# Side-chain swaps in a minibinder against flavodoxin

The target is flavodoxin from Methanomicrobiales.

Target sequence: MMRMRAVIVYKSLHHGNTKRVAGAMADACGADLVRLGERKTPDLRAYDLVGLGSGIYHSRHHPDLVAFTAKARFADDARAFLFSTAGVPSLAGLWHRPLRAALEGRRIPITGELCLPGYDTYAIFGLIGGINRGRPGDRELERAREFARSLVQGQGAGALS

Starting binder sequence: SPIEEDEEALEELKEFYKLLERGERVAKKKLKKYRKKVRNGEASEEVLKRLEKIKKEGKSLKEYVKDYIKYLEEELEELRRRRRRRRRRR

Predicted structure:
């Protein structure tokens, strides 16, 4: 079995919520880790699996991440997964729409989506002192690790059936 | 199970709805105070405009969440109805 190569590209601001999640997943599944905006635009052609994630701002992923996804150079057979940290994970279907659309416009298959609670002081939540203080915590980080491991194992296993 | 997943999502969304209502009440109080400050020359209209936007966006999200809760309640009832039919066939 050929070893799958994975990368996780993330944009993280303020509270570091997404950075902690991306780091946990990268460590758990052996992915390279790239913080968007620290270097030149990464070339993704070396990777079989690309994780893309940020906090949720204005009901969507960070616009830099969406723009990057729309024009990045992916391998021909690359697959992607999406992740976020948000005030309300149950609305992930709404939050993830623009990033999902960018990947679908590139015809890149999406193998999974994950949304975890994160400490959020944006807009109206700032008026009441924030929500999800202390989140993501250890339980959420372990969920992220399990999610990332399953995507790496699932892609390898599906190749021979 | 799909039923348990919908039950958990409903609980989270209903608590979130309460948080949005609380935030809206705070926004209304701050707007009243800031309108007076702007009339008195003690605050900028830019801060008032930002508060108005926050309140408007919060209300829009609150209405979306209310509709989504209704959708999930209908879905949950359908799932429970299907489970009852399968049990009767046994």
């Amino acid at each position: 079995m050929m070893r799958m190569r994975a990368v996780i590209v993330y944009k993280s601001l303020h509270h570091g919520n997404t950075k902690r999640v991306a780091g946990a997943m990268a460590d758990a599944c052996g992915a390279d880790l790239v913080r968007l905006g620290e270097r030149k635009t990464p070339d993704l052609r070396a990777y079989d699996l690309v994780g893309l994630g940020s906090g949720i701002y204005h009901s969507r992923h960070h616009p830099d991440l969406v723009a990057f996804t729309a024009k990045a150079r992916f391998a021909d057979d690359a697959r992607a997964f999406l992740f976020s940290t948000a005030g309300v994970p149950s609305l992930a279907g709404l939050w993830h729409r623009p990033l999902r659309a960018a990947l679908e416009g590139r015809r890149i298959p999406i193998t999974g989506e994950l949304c975890l609670p994160g400490y959020d002081t944006y807009a109206i939540f700032g008026l009441i002192g924030g929500i999800n203080r202390g989140r993501p915590g250890d339980r959420e980080l372990e969920r992220a690790r399990e999610f990332a491991r399953s995507l790496v194992q699932g892609q390898g296993a599906g190749a021979l059936s | 199970s799909p039923i348990e997943e919908d039950e958990e999502a409903l609980e989270e969304l209903k608590e979130f709805y309460k948080l949005l209502e609380r935030g809206e009440r705070v926004a209304k109080k701050k707007l009243k105070k800031y309108r007076k400050k702007v009339r008195n020359g003690e605050a900028s209209e830019e801060v008032l405009k930002r508060l108005e936007k926050i309140k408007k966006e919060g209300k829009s999200l609150k209405e979306y969440v209310k509709d989504y809760i209704k959708y999930l309640e209908e879905e949950l009832e359908e799932l429970r109805r299907r489970r009852r039919r399968r049990r009767r066939r046994r």

All structures and binding effects described here are computed, and none has been measured.

## The middle of helix 1 and the face of helix 2

What happens when L20F/E24F puts two aromatic rings on the binder's helix 1? The variant is much less likely to bind, by the model, than the starting design. In that design, L20 rests against the target's F125, and E24 only brushes the target's I124. Both target residues are hydrophobic, so phenylalanine might seem a natural partner, but the variant has no reliable placement on the target. Two rigid rings may be more than this space can hold, although neither swap is tested alone. The starting design remains the parent, the best design so far and the base for the next variant.

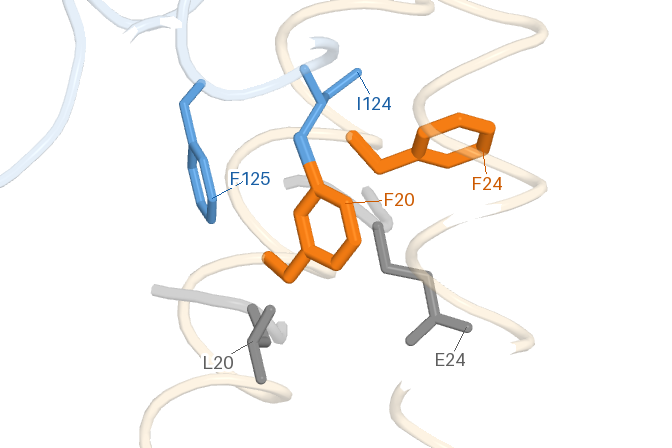
L20F/E24F beside the target's I124 and F125, with old side chains in gray, new ones in orange and target residues in blue. Dashes in these pictures mark polar contacts in a single prediction; some don't hold up in repeat predictions, and the text doesn't count them.

How does L20R/I54F, with one swap on each helix, compare? It is predicted to destabilize the complex severely, and the parent stays. The binder's L20 lies against the target's F125, while I54 on helix 2 meets the target's A123, I124 and L127. The model cannot settle on a bound arrangement for the variant. Arginine brings a charge to a nonpolar contact, and phenylalanine adds bulk where isoleucine already reaches several neighbors. Either could be responsible.

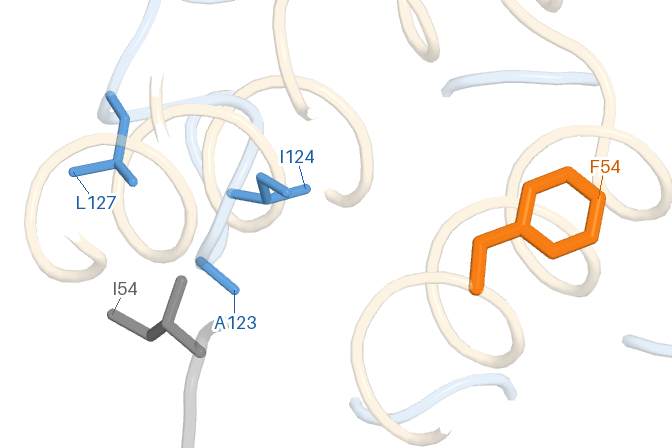
I54F, with the variant overlaid on the earlier design's pose, near the target's A123, I124 and L127.

What does Y64I do on helix 2? This swap is predicted to be highly advantageous, and the variant becomes the parent. The binder's Y64 leans on the target's L94, whereas the smaller I64 only grazes the target's S59, L91 and L94. The gains appear on helix 1, where L13 now reaches the target's V88, and F16 adds the target's G87 and I131. A plausible reading is that removing the large ring lets the binder seat itself better, so a lighter touch at one position allows closer contact elsewhere.

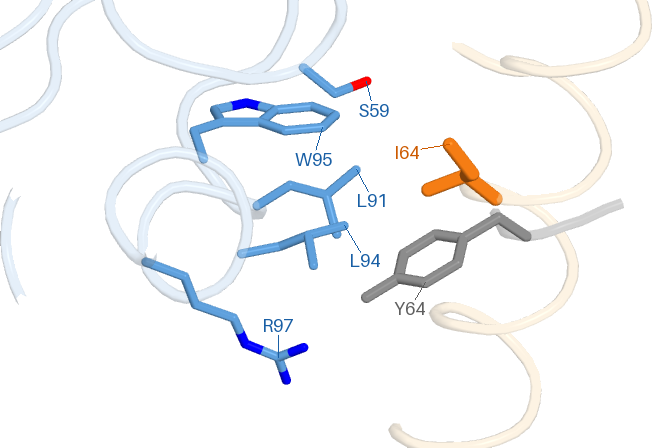
Y64I among the target's S59, L91, L94, W95 and R97.

## Along helix 1

What follows from E12W, early in helix 1? The variant is far less likely to bind, by the model, and is set aside. The binder's E12 lies against V88 in a target loop and forms hydrogen bonds to the target's S90, including its backbone. With tryptophan there, no dependable pose emerges. A carboxylate can accept hydrogen bonds from both a backbone amide and a serine hydroxyl. The bulky indole cannot take over that role, which probably costs the binder an anchor.

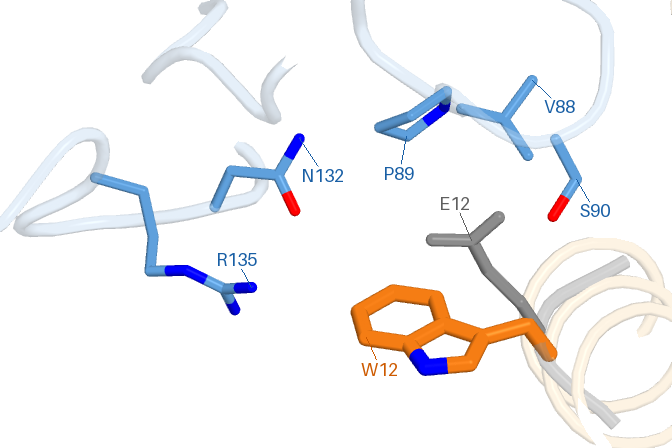
E12W, with the variant overlaid on the earlier design's pose, near the target's V88, P89, S90, N132 and R135.

What about A27T, farther along the same helix? It is predicted to be very damaging, so the parent is unchanged. The binder's A27 makes only glancing contact with the target's L127, and T27 makes a fuller one, so the contacts do not explain the result. Threonine brings a hydroxyl toward a nonpolar side chain, and its branch next to the backbone suits a helix less well than alanine does. Either property might outweigh the added contact.

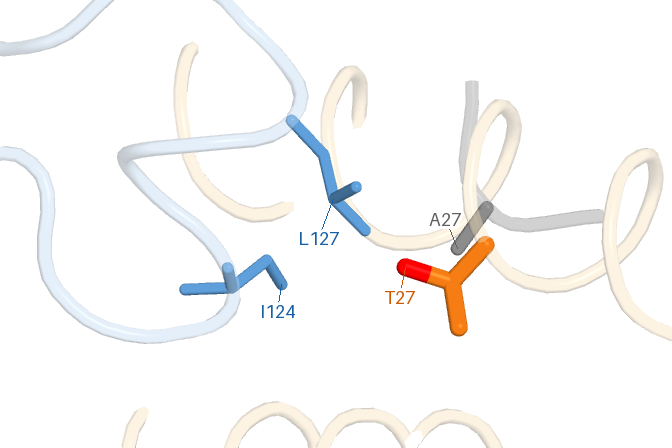
A27T next to the target's I124 and L127.

Does L20I, an exchange of one isomer for another, make a difference? It is predicted to stabilize the complex, and it is carried forward with Y64I. Leucine and isoleucine both sit against the target's F125, so a change of partner cannot account for the gain. Isoleucine keeps the same volume and hydrophobic character but branches closer to the backbone, a shape that may fit the target's ring better.

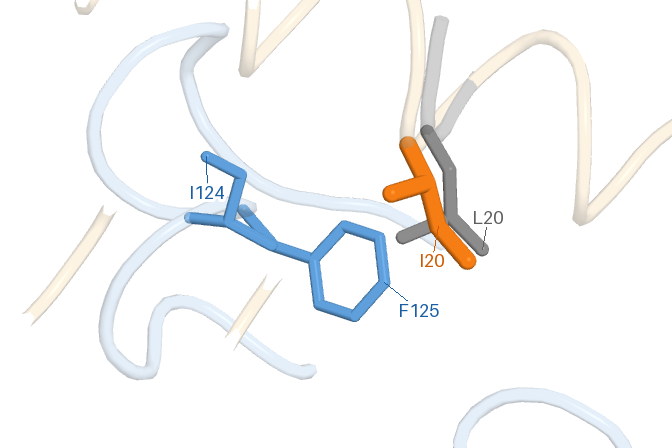
L20I beside the target's I124 and F125.

How does E12W fare when joined by R86G, near the end of helix 2? The pair is predicted to destabilize the complex greatly and is not kept. The binder's R86 has no lasting contact with the target, while E12 supplies the hydrogen bonds to the target's S90 and a contact with V88. The variant cannot be placed with confidence. Since E12W alone behaves the same way, it is enough to explain the result, and little can be learned about the glycine.

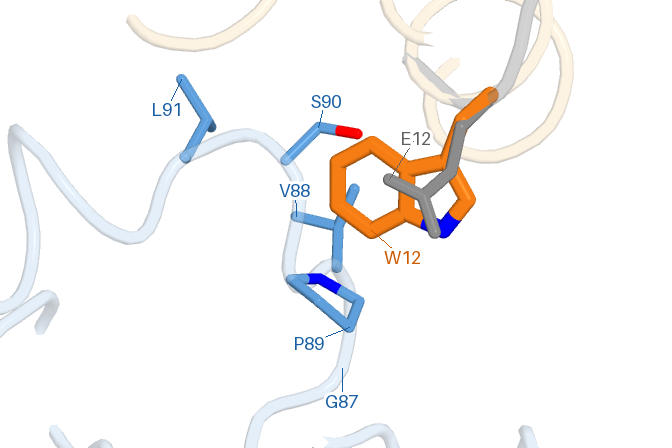
E12W, with the variant overlaid on the earlier design's pose, near the target's G87, V88, P89, S90 and L91.

What is the effect of L19Y in the middle of helix 1? It is predicted to be tolerated, with essentially no change, and the parent stays. The binder's L19 touches the target's I128 and I131. Tyrosine keeps both and extends to the target's F125, but the binder's I54 loses the target's L127. The gain and the loss may offset each other. Position 19 appears to have room for a ring without rewarding it.

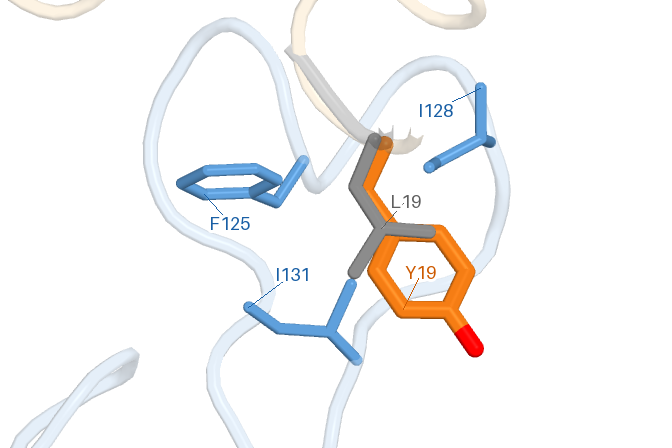
L19Y near the target's F125, I128 and I131.

What does E12W do alone, now that the parent carries L20I? Once more the variant is much less likely to bind, by the model, and it is dropped. The glutamate's hold on the target's V88 and S90 gives way to an uncertain pose. The predicted benefit at the binder's position 20 does not seem to make this polar anchor dispensable.

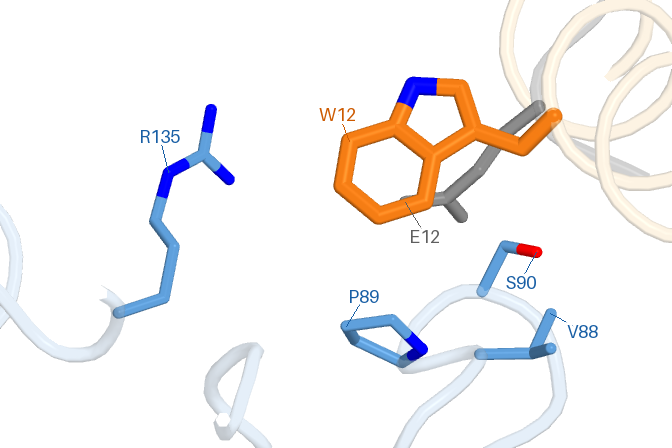
E12W near the target's V88, P89, S90 and R135.

## Helix 1 and the target's loops

How does L13M, one residue along, turn out? It is predicted to be strongly damaging, and leucine is retained. The binder's L13 nestles against the target's V88, S90 and L91, but methionine keeps only V88 and S90. The disturbance spreads to other binder residues. E12 loses its contact with the target's V88 and its hydrogen bond to the S90 backbone, and F16 gains the target's P89 while losing F125. Methionine is hydrophobic too, but it is unbranched and more flexible, and it may hold this loop less precisely than leucine.

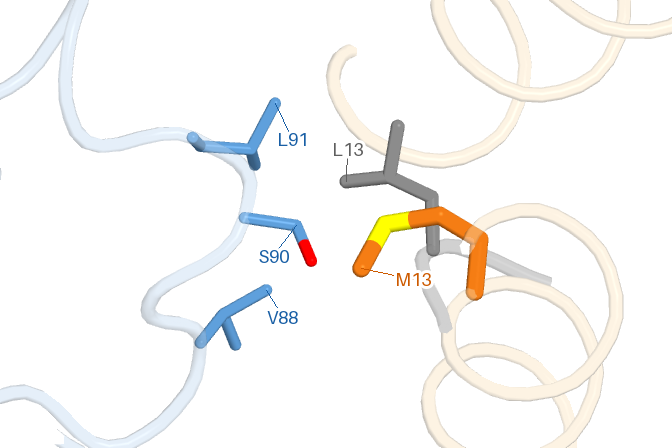
L13M beside the target's V88, S90 and L91.

What happens when the two neighbors change together in E12W/L13M? The combination is predicted to destabilize the complex sharply, leaving the parent in place. The binder's E12 and L13 together grip the target's V88, S90 and L91, and with both replaced the model finds no convincing pose. Each swap is already predicted to be very damaging alone, and there is no sign that one compensates for the other.

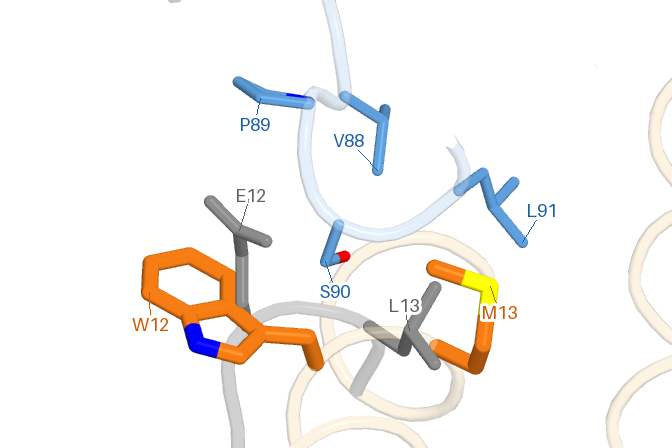
E12W/L13M near the target's V88, P89, S90 and L91.

What comes of L19N/A27L, two turns apart on helix 1? The variant is more likely to bind, by the model, and becomes the new parent. Asparagine keeps the contacts that the binder's L19 makes with the target's I128 and I131. Where A27 only skims the target's I124 and L127, the binder's new leucine presses against the target's L127. The binder's E24 also settles against the target's I124, while I54 loses the target's L127.

Unlike threonine, leucine is wholly nonpolar and comfortable in a helix, which could explain why the two swaps at position 27 fare differently. However, neither L19N nor A27L is tested alone, so the credit belongs to the pair.

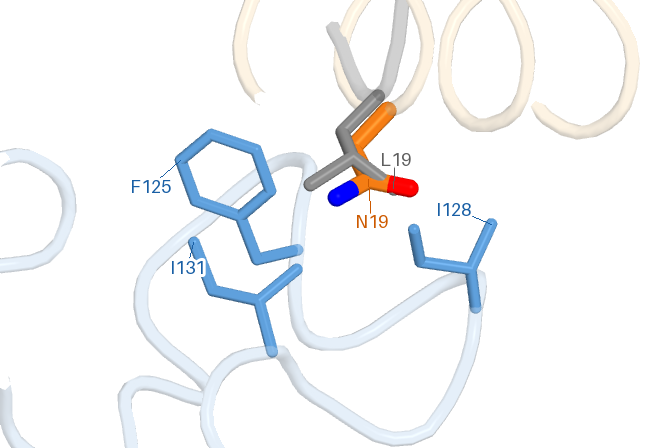
L19N near the target's F125, I128 and I131.

How does this parent respond to E4A/L13M? The variant is less likely to bind, by the model, and is not adopted. Position 4, near the binder's N-terminus, makes no persistent target contact as either glutamate or alanine. M13 keeps the target's S90 and L91 but gives up V88, while the binder's N19 picks up the target's F125. Methionine again covers less of the loop than leucine, making it the likelier cause, though this variant does not separate the swaps.

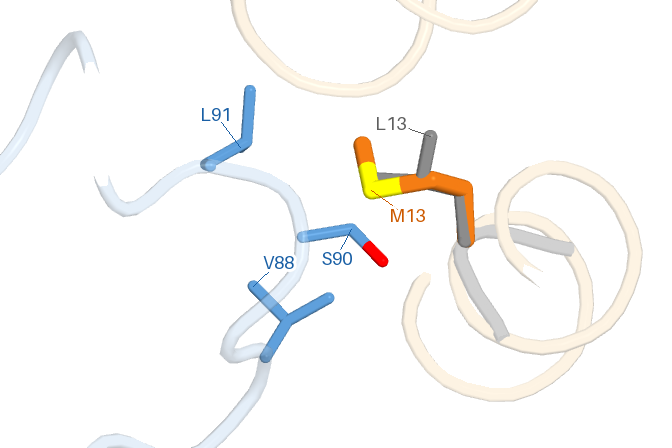
L13M next to the target's V88, S90 and L91.

## The binder's ends and the contacts of both helices

What does E5R/R83V do at opposite ends of the binder? It is predicted to be tolerated, with no clear gain or loss, and the parent stands. Neither position stays in touch with the target before or after the swaps. Elsewhere, the binder's E12 gains the target's P89 and E24 loses the target's I124. Reversing one charge and removing another appears to matter little away from the interface.

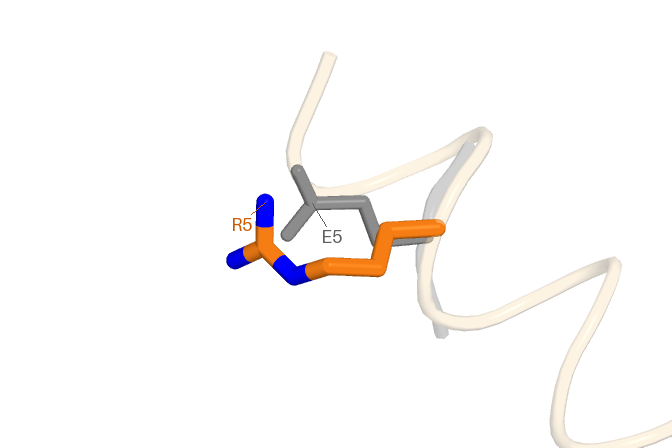
E5R, with no target residue near enough to be drawn.

And I20V/E57P, with a swap on each helix? This pair is predicted to be severely damaging and is discarded. The binder's V20 still meets the target's F125, with one carbon fewer than isoleucine. On helix 2, E57 forms a hydrogen bond to the target's Y122, which proline replaces with a contact to the target's I124. The binder's E12 also loses the target's V88, and F16 loses the target's G87. Proline can kink a helix as well as remove that bond, so it is a natural suspect, but the smaller valine may contribute too.

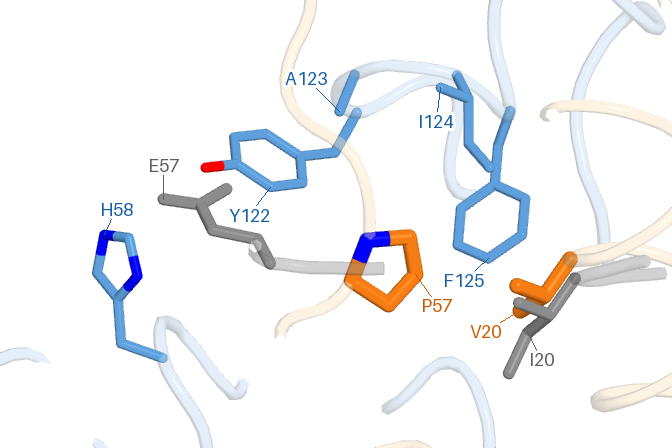
I20V/E57P among the target's H58, Y122, A123, I124 and F125.

What does L13M do to this parent without E4A? It is predicted to destabilize the complex, so L13 stays. As in the paired variant, the binder's M13 touches the target's S90 and L91 but misses V88. This shows that the methionine is sufficient for a predicted loss. The penalty is milder than with the earlier parent, where the target's L91 is the missing partner, but in both settings leucine spans more of the loop.

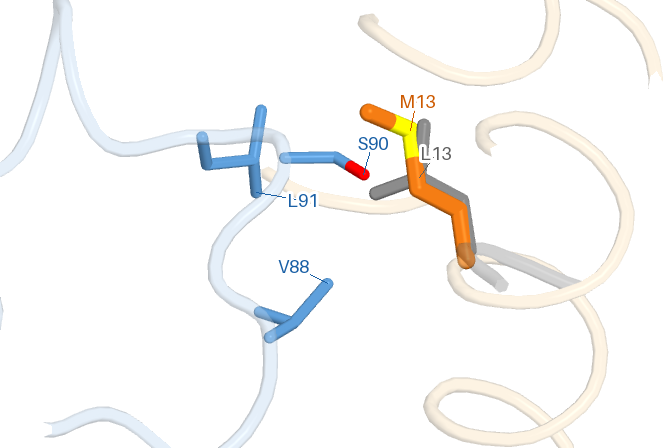
L13M alongside the target's V88, S90 and L91.

What does the added methyl group of G58A do on helix 2? The variant is about as likely to bind, by the model, as the parent, which is kept. The binder's G58 hardly reaches the target's I124, and alanine makes a real contact with it. The binder's L27 also gains that target residue while E24 loses it, and E12 gains the target's P89. There seems to be room for a methyl group, but the rearranged contacts bring no net predicted benefit.

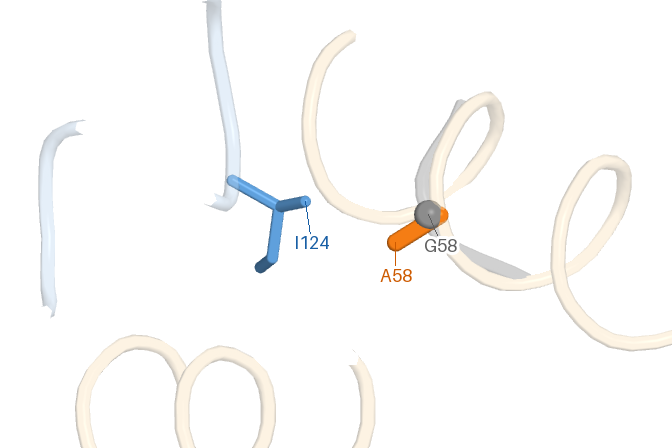
G58A beside the target's I124.

## The complex and its contact surfaces

The best design overall carries L19N/L20I/A27L/Y64I. It is far more likely to bind, by the model, than the starting design, and its interface is predicted with confidence.

Final binder sequence: SPIEEDEEALEELKEFYKNIERGERVLKKKLKKYRKKVRNGEASEEVLKRLEKIKKEGKSLKEIVKDYIKYLEEELEELRRRRRRRRRRR

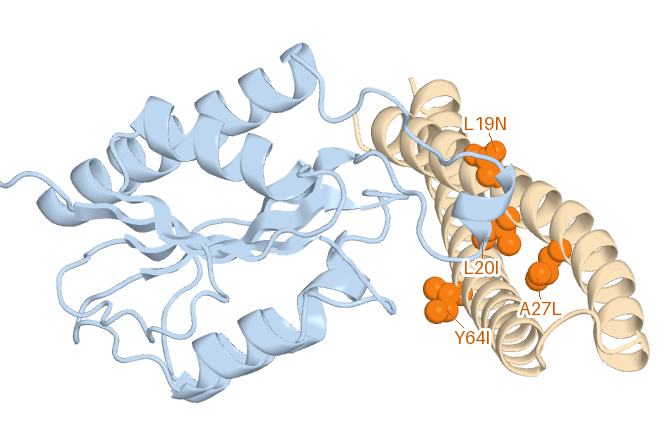
The whole final complex, with the target in pale blue, the binder in pale orange and the side chains that differ from the start as orange spheres.

At the target's loop from G87 to L91, the predictions favor a polar anchor beside well-shaped hydrophobic side chains. The binder needs glutamate at 12 for its hydrogen bonds to the target's S90, and prefers leucine at 13 to span the target's V88, S90 and L91. The binder's F16 bridges this loop to the target's F125 and I131, and Y68 covers the target's L91. At binder position 64, isoleucine is strongly favored over tyrosine, apparently because less bulk helps helix 1 settle.

Along the target's I124, F125, L127 and I128, the predictions mostly favor aliphatic side chains of moderate size. The binder's I20 and L61 meet the target's F125, I54 meets A123 and I124, and V26, L27 and K30 gather around the target's L127. The binder's R22 and E24 lie against the target's I128 and I124 respectively, and E57 forms a hydrogen bond to the target's Y122. Binder position 19 is permissive, accepting tyrosine or, together with A27L, asparagine.

The predictions argue against tryptophan at binder position 12, methionine at 13 and threonine at 27. They also disfavor L20F/E24F, L20R/I54F and I20V/E57P, though only as pairs. Across these variants, they favor shape and hydrogen bonding that preserve the fit of the whole interface over extra contact at any single position.